# Editing a nanobody against an Arabidopsis Gnk2-homologous domain

A small loop alanine stood out at this site: the starting nanobody surrounded it with three residues and hydrogen-bonded to its backbone through a fourth. It belongs to the target, the Gnk2-homologous domain of Arabidopsis thaliana cysteine-rich repeat secretory protein 26. All structures and binding effects here were computed, not measured.

Target: YLNHQCNNTQGRYTHGSTFEKNLNQVLHNISNLDLRYGYAYVSNVVAYKVSKDPNIVFVLLQCRGDSFGSKCHSCLSTAVSGLRERCPGNRGATIWYDQCLLEISSVDS

Starting nanobody: EVQLLESGGGEVQPGGSLRLSCAASGFTFSIVSMSWYRQAPGKQREWVSTITRGGRTMYAESVKGRFTISRDNAKNTLYLQMSSLRAEDTAVYYCATLQMVPVNDSSVTIEMYWGQGTLVTVKP

Backbone model:
Amino acid sequence: YLNHQCNNTQGRYTHGSTFEKNLNQVLHNISNLDLRYGYAYVSNVVAYKVSKDPNIVFVLLQCRGDSFGSKCHSCLSTAVSGLRERCPGNRGATIWYDQCLLEISSVDS
Amino acid sequence: EVQLLESGGGEVQPGGSLRLSCAASGFTFSIVSMSWYRQAPGKQREWVSTITRGGRTMYAESVKGRFTISRDNAKNTLYLQMSSLRAEDTAVYYCATLQMVPVNDSSVTIEMYWGQGTLVTVKP
């Protein structure tokens, strides 16, 4: 663990909300990638089928260059748990570990 | 069907410049992030740059200050302006996008879509 930032300007979400469901869906799908490139920036917007969900979620995972593949997966798992612990219910947050960073956001930027 | 078509590759002298283009179709270009990757001979494909739908740009350390990613949503086109090119920039450059796609009504997956690539050769 290195640092975290909770972005309170994006607001909050509650347990069981549509935003939380979308966030968990994106995080689950990133965890199923092989992460050999050490990078993923994904939203719950289906590019060929426009999403009707008003609760768009963006997730950025970036692993350090010596932490691709299984190390990136391990860091992602740690970072997800860390974000939930340190920034519970925030629609925007970033956490930094030695091997990766994880950012969630409700806005693209 | 998602289609990504790169162009603009070629041979260039060290220190030279090239501009790559990627024409996109089969999806709503303006609402997704777009990326460039490259693969040098005998090496693994590596991430180069990403531009988000909102215009935030990100770069691999090896290309910062020399490459500029941009997009034109009206033309459904992604660009990579490469300058101060070096021999180690020699690679096939791929346009790419990560997208969530439905598997069924209650399940989704992430797909990586690739173009065919365009070759950039920086002469030694």
């Amino acid at each position: 663990y290195l640092n975290h930032q909770c972005n309170n300007t994006q607001g909050r979400y509650t347990h069981g909300s549509t935003f939380e469901k979308n966030l968990n869906q994106v995080l689950h799908n990133i965890s199923n990638l092989d992460l050999r490139y050490g990078y993923a920036y994904v939203s719950n917007v289906v590019a060929y089928k426009v999403s009707k969900d008003p609760n768009i979620v963006f997730v950025l995972l970036q692993c350090r260059g010596d932490s691709f593949g299984s190390k990136c997966h391990s860091c992602l798992s740690t970072a997800v748990s860390g974000l939930r612990e340190r920034c519970p219910g925030n629609r925007g947050a970033t956490i930094w570990y030695d091997q990766c960073l994880l950012e969630i956001s409700s806005v693209d930027s | 069907e998602v289609q990504l078509l790169e162009s603009g590759g070629g041979e260039v002298q060290p220190g030279g410049s090239l501009r790559l283009s990627c024409a996109a179709s089969g999806f709503t270009f303006s609402i997704v992030s777009m990326s460039w990757y490259r693969q040098a001979p005998g090496k693994q494909r590596e991430w180069v740059s990403t531009i988000t739908r909102g215009g935030r740009t990100m770069y691999a350390e090896s290309v910062k200050g020399r490459f500029t990613i941009s997009r034109d949503n009206a033309k459904n086109t992604l660009y990579l302006q490469m300058s101060s090119l070096r021999a180690e920039d020699t690679a096939v450059y791929y346009c790419a996008t990560l997208q969530m796609v439905p598997v069924n009504d209650s399940s989704v997956t992430i797909e990586m879509y690739w173009g065919q690539g365009t070759l950039v050769t920086v002469k030694p």

Numbering is sequential along each chain, not an antibody scheme, making that alanine target A47. Each variant was built on the best design so far, called the parent.

## V108→S and I110→M

Predicted binding was weaker with V108→S and I110→M in CDR3. In the parent, V108 rested on target Q25, and I110 sat among target N29, I30, L33 and V42. The variant could not be placed reliably. Disturbed packing along the helix is plausible, but neither edit could be singled out.

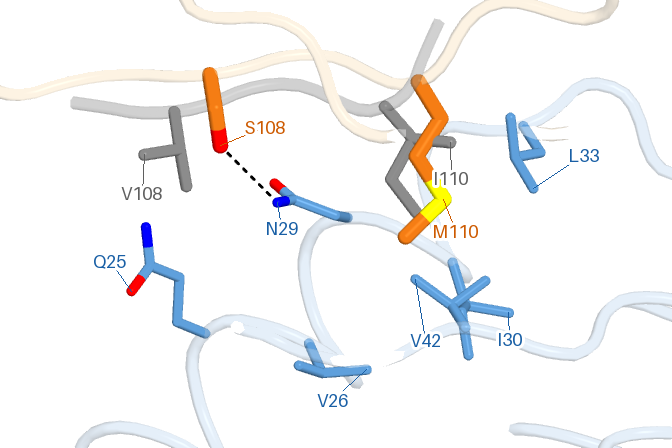
V108→S and I110→M near target Q25, N29, L33 and V42, with old side chains gray, new ones orange and target residues blue. The close-ups each come from a single predicted structure, whose polar contacts are dashed; the text follows the consensus of the predictions, so the two can differ.

## T28→I and P102→E

Together, T28→I in CDR1 and P102→E in CDR3 were expected to enhance affinity. I28 kept threonine's backbone hydrogen bond to target A47 and added packing against Y48 and K49, whose ring and long carbon chain suit a nonpolar neighbor. Where P102 had touched target V46, E102 made a backbone hydrogen bond to Y48 and a salt bridge with K49. Both edits were carried forward.

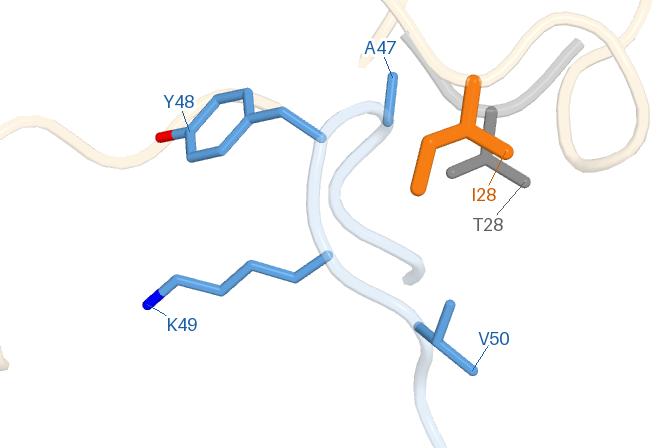
T28→I beside target A47, Y48 and K49.

## V101→W and E102→F

The CDR3 edits V101→W and E102→F made predicted binding much weaker. The parent's V101 lay against target Y48, while E102 paired with target K49. No dependable pose emerged, but phenylalanine cannot form that salt bridge, and two large rings may have crowded the loop.

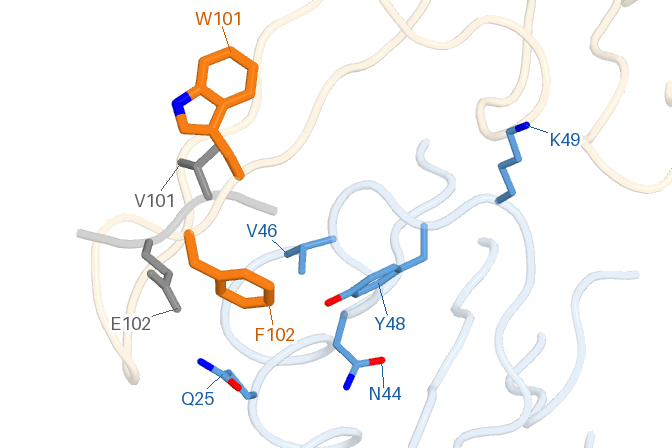
V101→W and E102→F near target V46, Y48 and K49.

## I28→M and I110→H

Combining I28→M with I110→H was expected to reduce affinity sharply. The isoleucines had covered separate patches, the target's A47 loop and the surface around I30, L33 and V42. With both changed and no trustworthy model of the complex, the cause stayed unresolved.

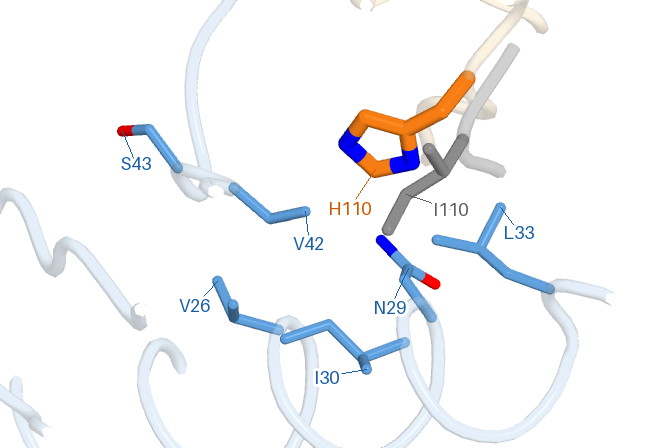
I110→H among target N29, I30, L33 and V42.

## I31→L

On its own, I31→L in CDR1 gave stronger predicted binding. Isoleucine had reached only target A47, whereas leucine also met V45 and V50. Moving the branch one carbon outward apparently fitted this nonpolar patch better. Nearby, target Y48 traded packing with binder V101 for packing with E102. L31 joined the parent.

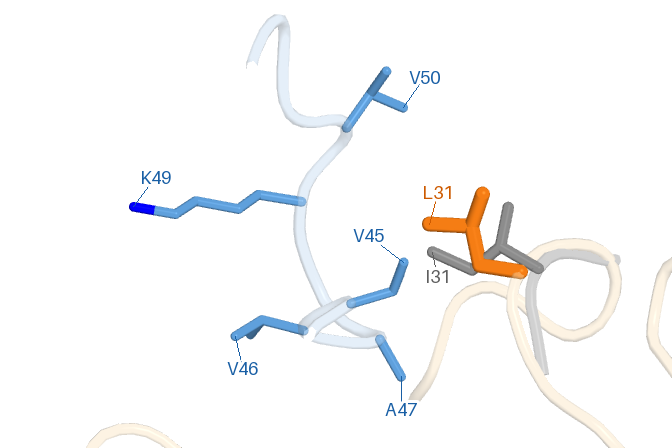
I31→L beside target V45, A47 and V50.

## I28→E and E102→D

Predicted binding became far weaker with I28→E and E102→D. E28 only grazed target A47, losing the backbone bond and the packing on Y48 and K49. The shorter D102 still touched target V46 and paired with K49, but lost its hold on Y48. Keeping the salt bridge was evidently not enough.

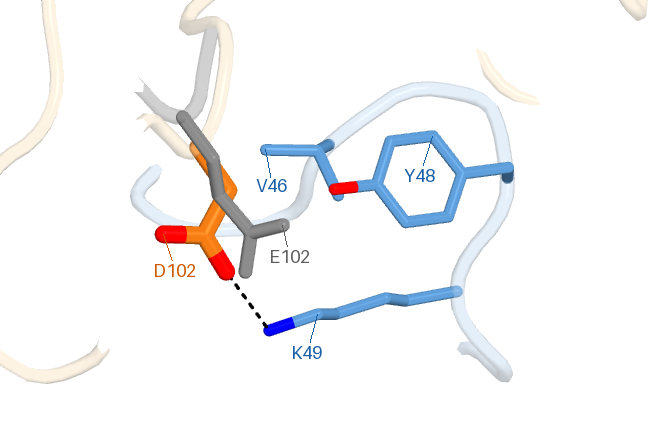
E102→D near target V46, Y48 and K49.

## I28→T

The lone reversion I28→T was expected to reduce affinity greatly, isolating the value of isoleucine in this parent. The variant's pose was uncertain, so the explanation is an inference: smaller, more polar threonine probably could not replace the packing against target Y48 and K49.

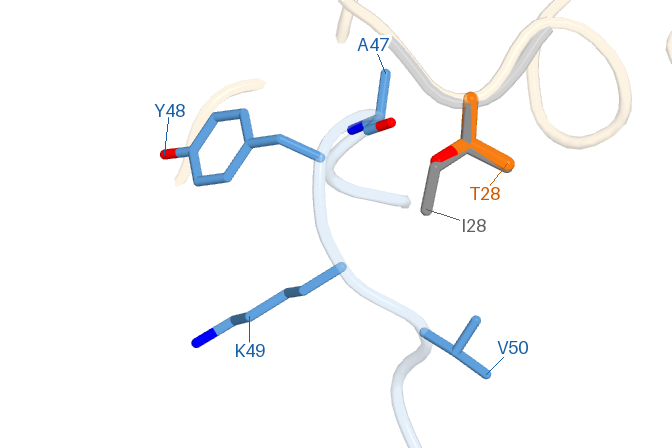
I28→T laid onto the parent's pose, beside target A47, Y48 and K49.

## I28→M and T109→I

Pairing I28→M with T109→I in CDR3 left predicted binding much weaker. The parent's T109 only brushed target N29, while I28 was closely engaged with the A47 loop. No reliable pose was found. Flexible methionine may fit that loop poorly, although it was never tested alone.

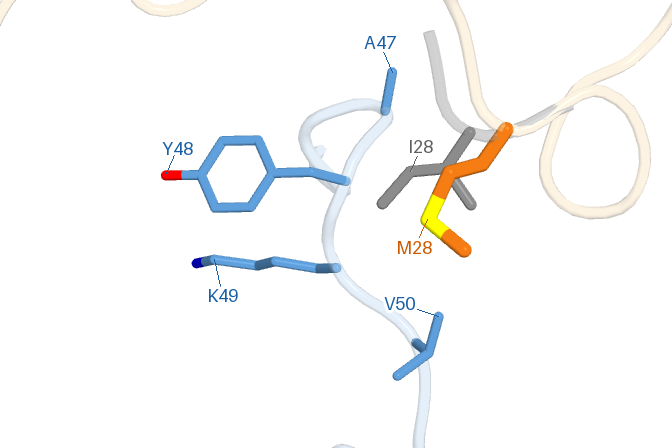
I28→M beside target A47, Y48 and K49.

## V32→L

A large reduction in affinity was expected from V32→L in CDR1. Leucine touched target A47 as valine had, but binder I28 lost its backbone bond to A47 and its packing on target K49. The extra bulk seems to have pushed the neighboring contacts out of alignment.

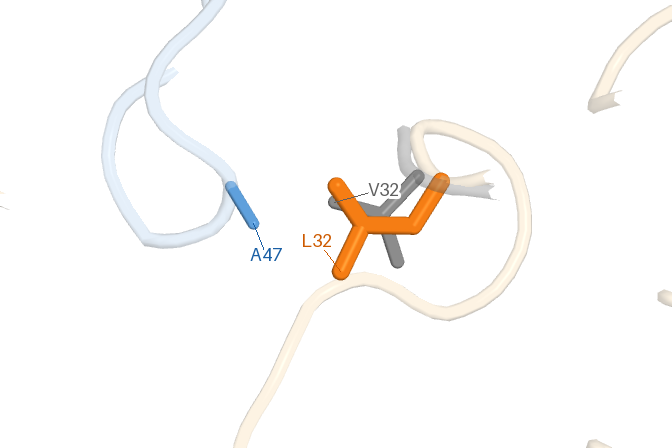
V32→L next to target A47.

## V108→T and I110→L

With V108→T and I110→L, predicted binding was stronger. Threonine resembles valine in shape but carries a hydroxyl, and T108 replaced simple packing on target Q25 with hydrogen bonds to Q25 and N29. L110 retained isoleucine's partners, target N29, I30, L33 and V42. The new bonds offer a plausible explanation, though the edits were not separated. Both were kept.

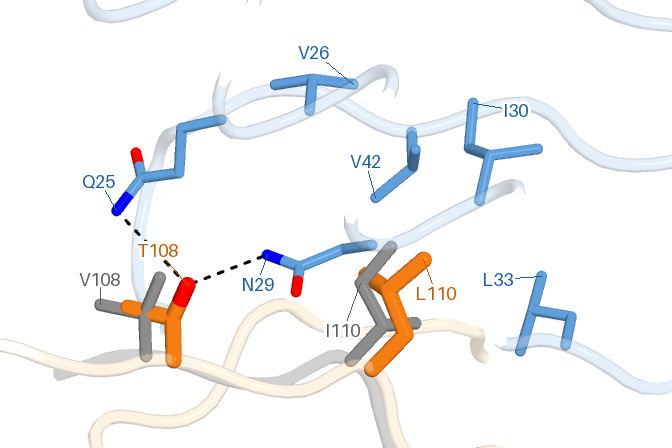
V108→T and I110→L against target Q25, N29, I30, L33 and V42.

## I28→T and T108→P

The variant carrying I28→T and T108→P showed far weaker predicted binding. T28 hardly reached target A47. P108 made a backbone hydrogen bond to target N29 but had no bond to Q25. Since I28→T had already been costly alone, proline's share was unclear.

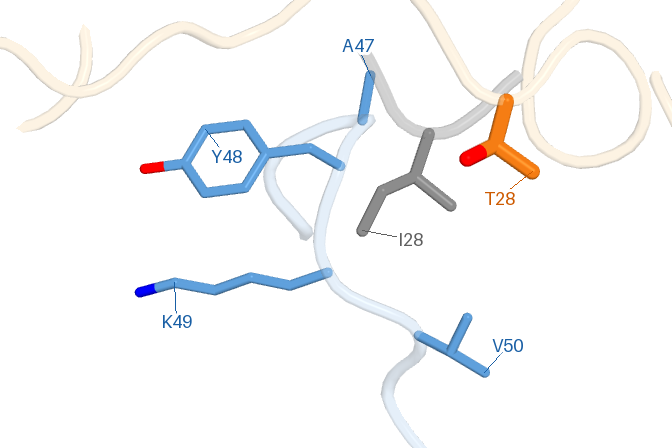
I28→T near target A47, Y48, K49 and V50.

## T52→N and L110→H

Predicted binding was essentially unchanged by T52→N in CDR2 and L110→H in CDR3. N52 stayed against target Y41, added a hydrogen bond to it, and bonded to the backbone of target D108. H110 gave up target I30 and L33 but hydrogen-bonded to N29 and the S43 backbone. Polar gains may have offset lost packing, including that of binder R53 on target F58. The parent was retained.

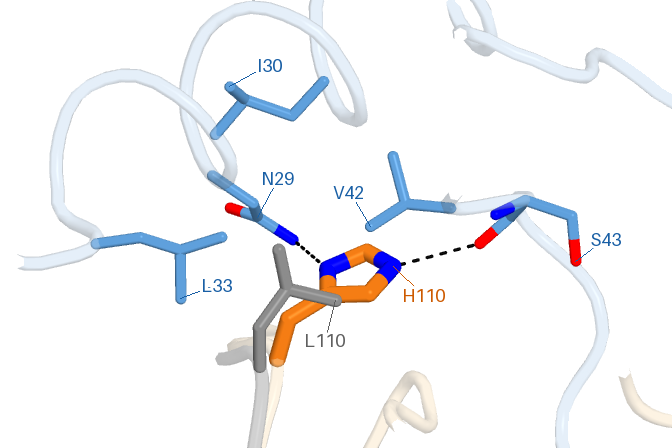
L110→H among target N29, L33, V42 and S43.

## Q99→L and M100→L

In CDR3, Q99→L and M100→L were expected to reduce affinity substantially. L99 still touched target A47. L100 lost methionine's reach to target V26 and N29 and lay along the loop, forming a backbone bond with A47. Meanwhile binder F27, I28 and L31 all stopped packing on A47, suggesting that CDR3 gained its bond at CDR1's expense.

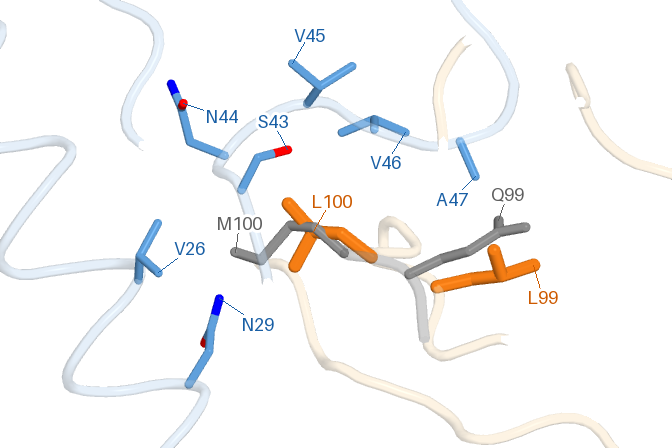
Q99→L and M100→L near target V26, N29, V46 and A47.

## I28→R

I28→R alone produced much weaker predicted binding. Arginine lay against target V50 instead of A47, Y48 and K49, and binder F27 and L31 also lost loop contacts. A long, positive side chain probably fitted badly beside target K49.

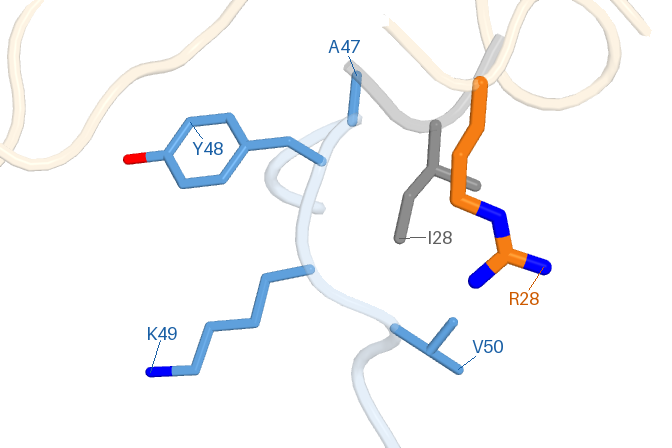
I28→R beside target A47, Y48, K49 and V50.

## M58→Y

The CDR2 edit M58→Y was expected to reduce affinity steeply. Methionine had spanned target Y41 and L60 on the sheet, whereas tyrosine touched only L60. A rigid ring may follow that surface less well, though this lost contact hardly explains so large an effect.

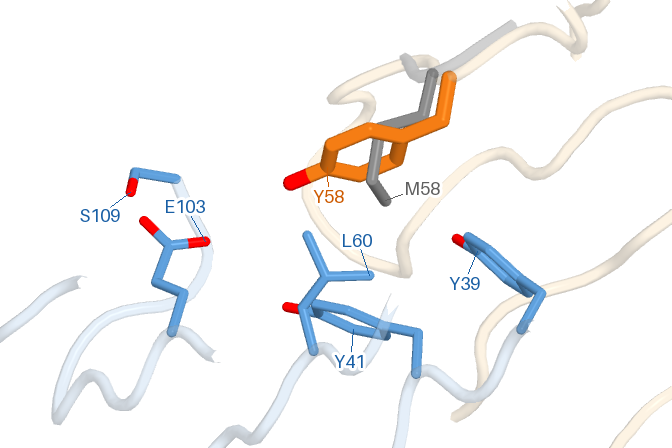
M58→Y near target Y39, Y41 and L60.

## R56→D and Q99→R

Far weaker predicted binding followed R56→D in CDR2 and Q99→R in CDR3. R56 had formed a salt bridge with target E103, and Q99 had rested on target A47. The variant had no convincing pose. Aspartate could repel E103 and arginine could disturb the loop, so either may have contributed.

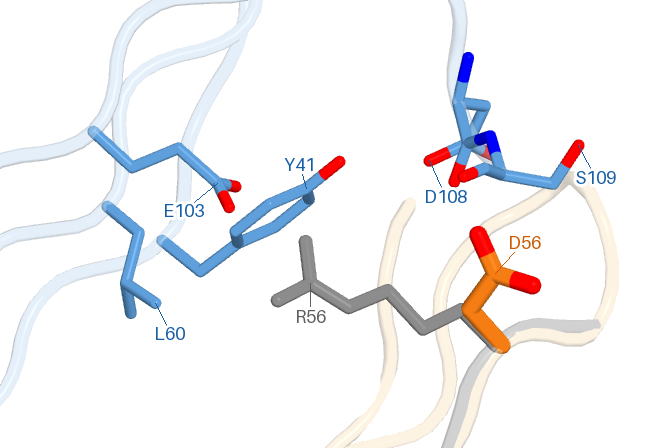
R56→D laid onto the parent's pose, near target Y41, E103 and D108.

## The final design and what this target wants

The best design carried T28→I, I31→L, P102→E, V108→T and I110→L. Its predicted binding was far stronger than the starting nanobody's, and its interface was modelled with confidence.

Final nanobody: EVQLLESGGGEVQPGGSLRLSCAASGFIFSLVSMSWYRQAPGKQREWVSTITRGGRTMYAESVKGRFTISRDNAKNTLYLQMSSLRAEDTAVYYCATLQMVEVNDSSTTLEMYWGQGTLVTVKP

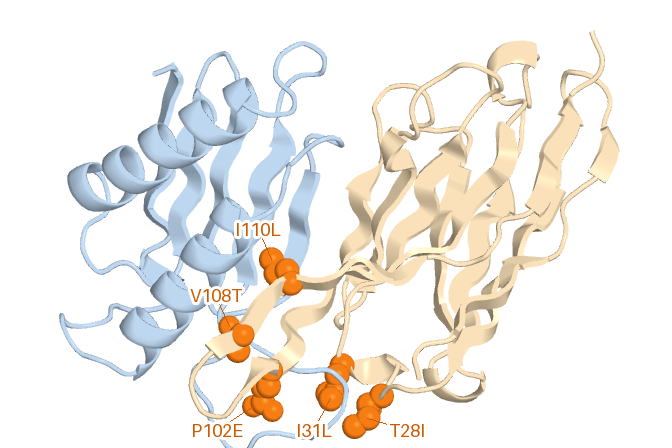
The final complex, with the target pale blue, the binder pale orange and side chains that differ from the start as orange spheres.

Above all, the predictions favored a close fit around the target loop from V45 to V50. On the binder, that meant isoleucine at 28 with its backbone bond intact, leucine at 31 and compact valine at 32. Glutamate at 102 reached both target Y48 and K49, though it was never tested alone.

Along the target helix, the favored design used binder M100 for reach, a small hydroxyl side chain at 108 and leucine at 110, where histidine was tolerated alongside T52→N. Across the sheet, it kept flexible M58 and positive R56, the latter opposite target E103. Unedited framework residues covered target Y37 and Y39.

The predictions argued against threonine or charge at binder 28, extra bulk at 32 and tyrosine at 58. Paired edits also cast doubt on methionine at 28, aromatics at 101 and 102, leucines at 99 and 100, and an acid at 56. New contacts were a poor trade when CDR1 lost its grip on target A47.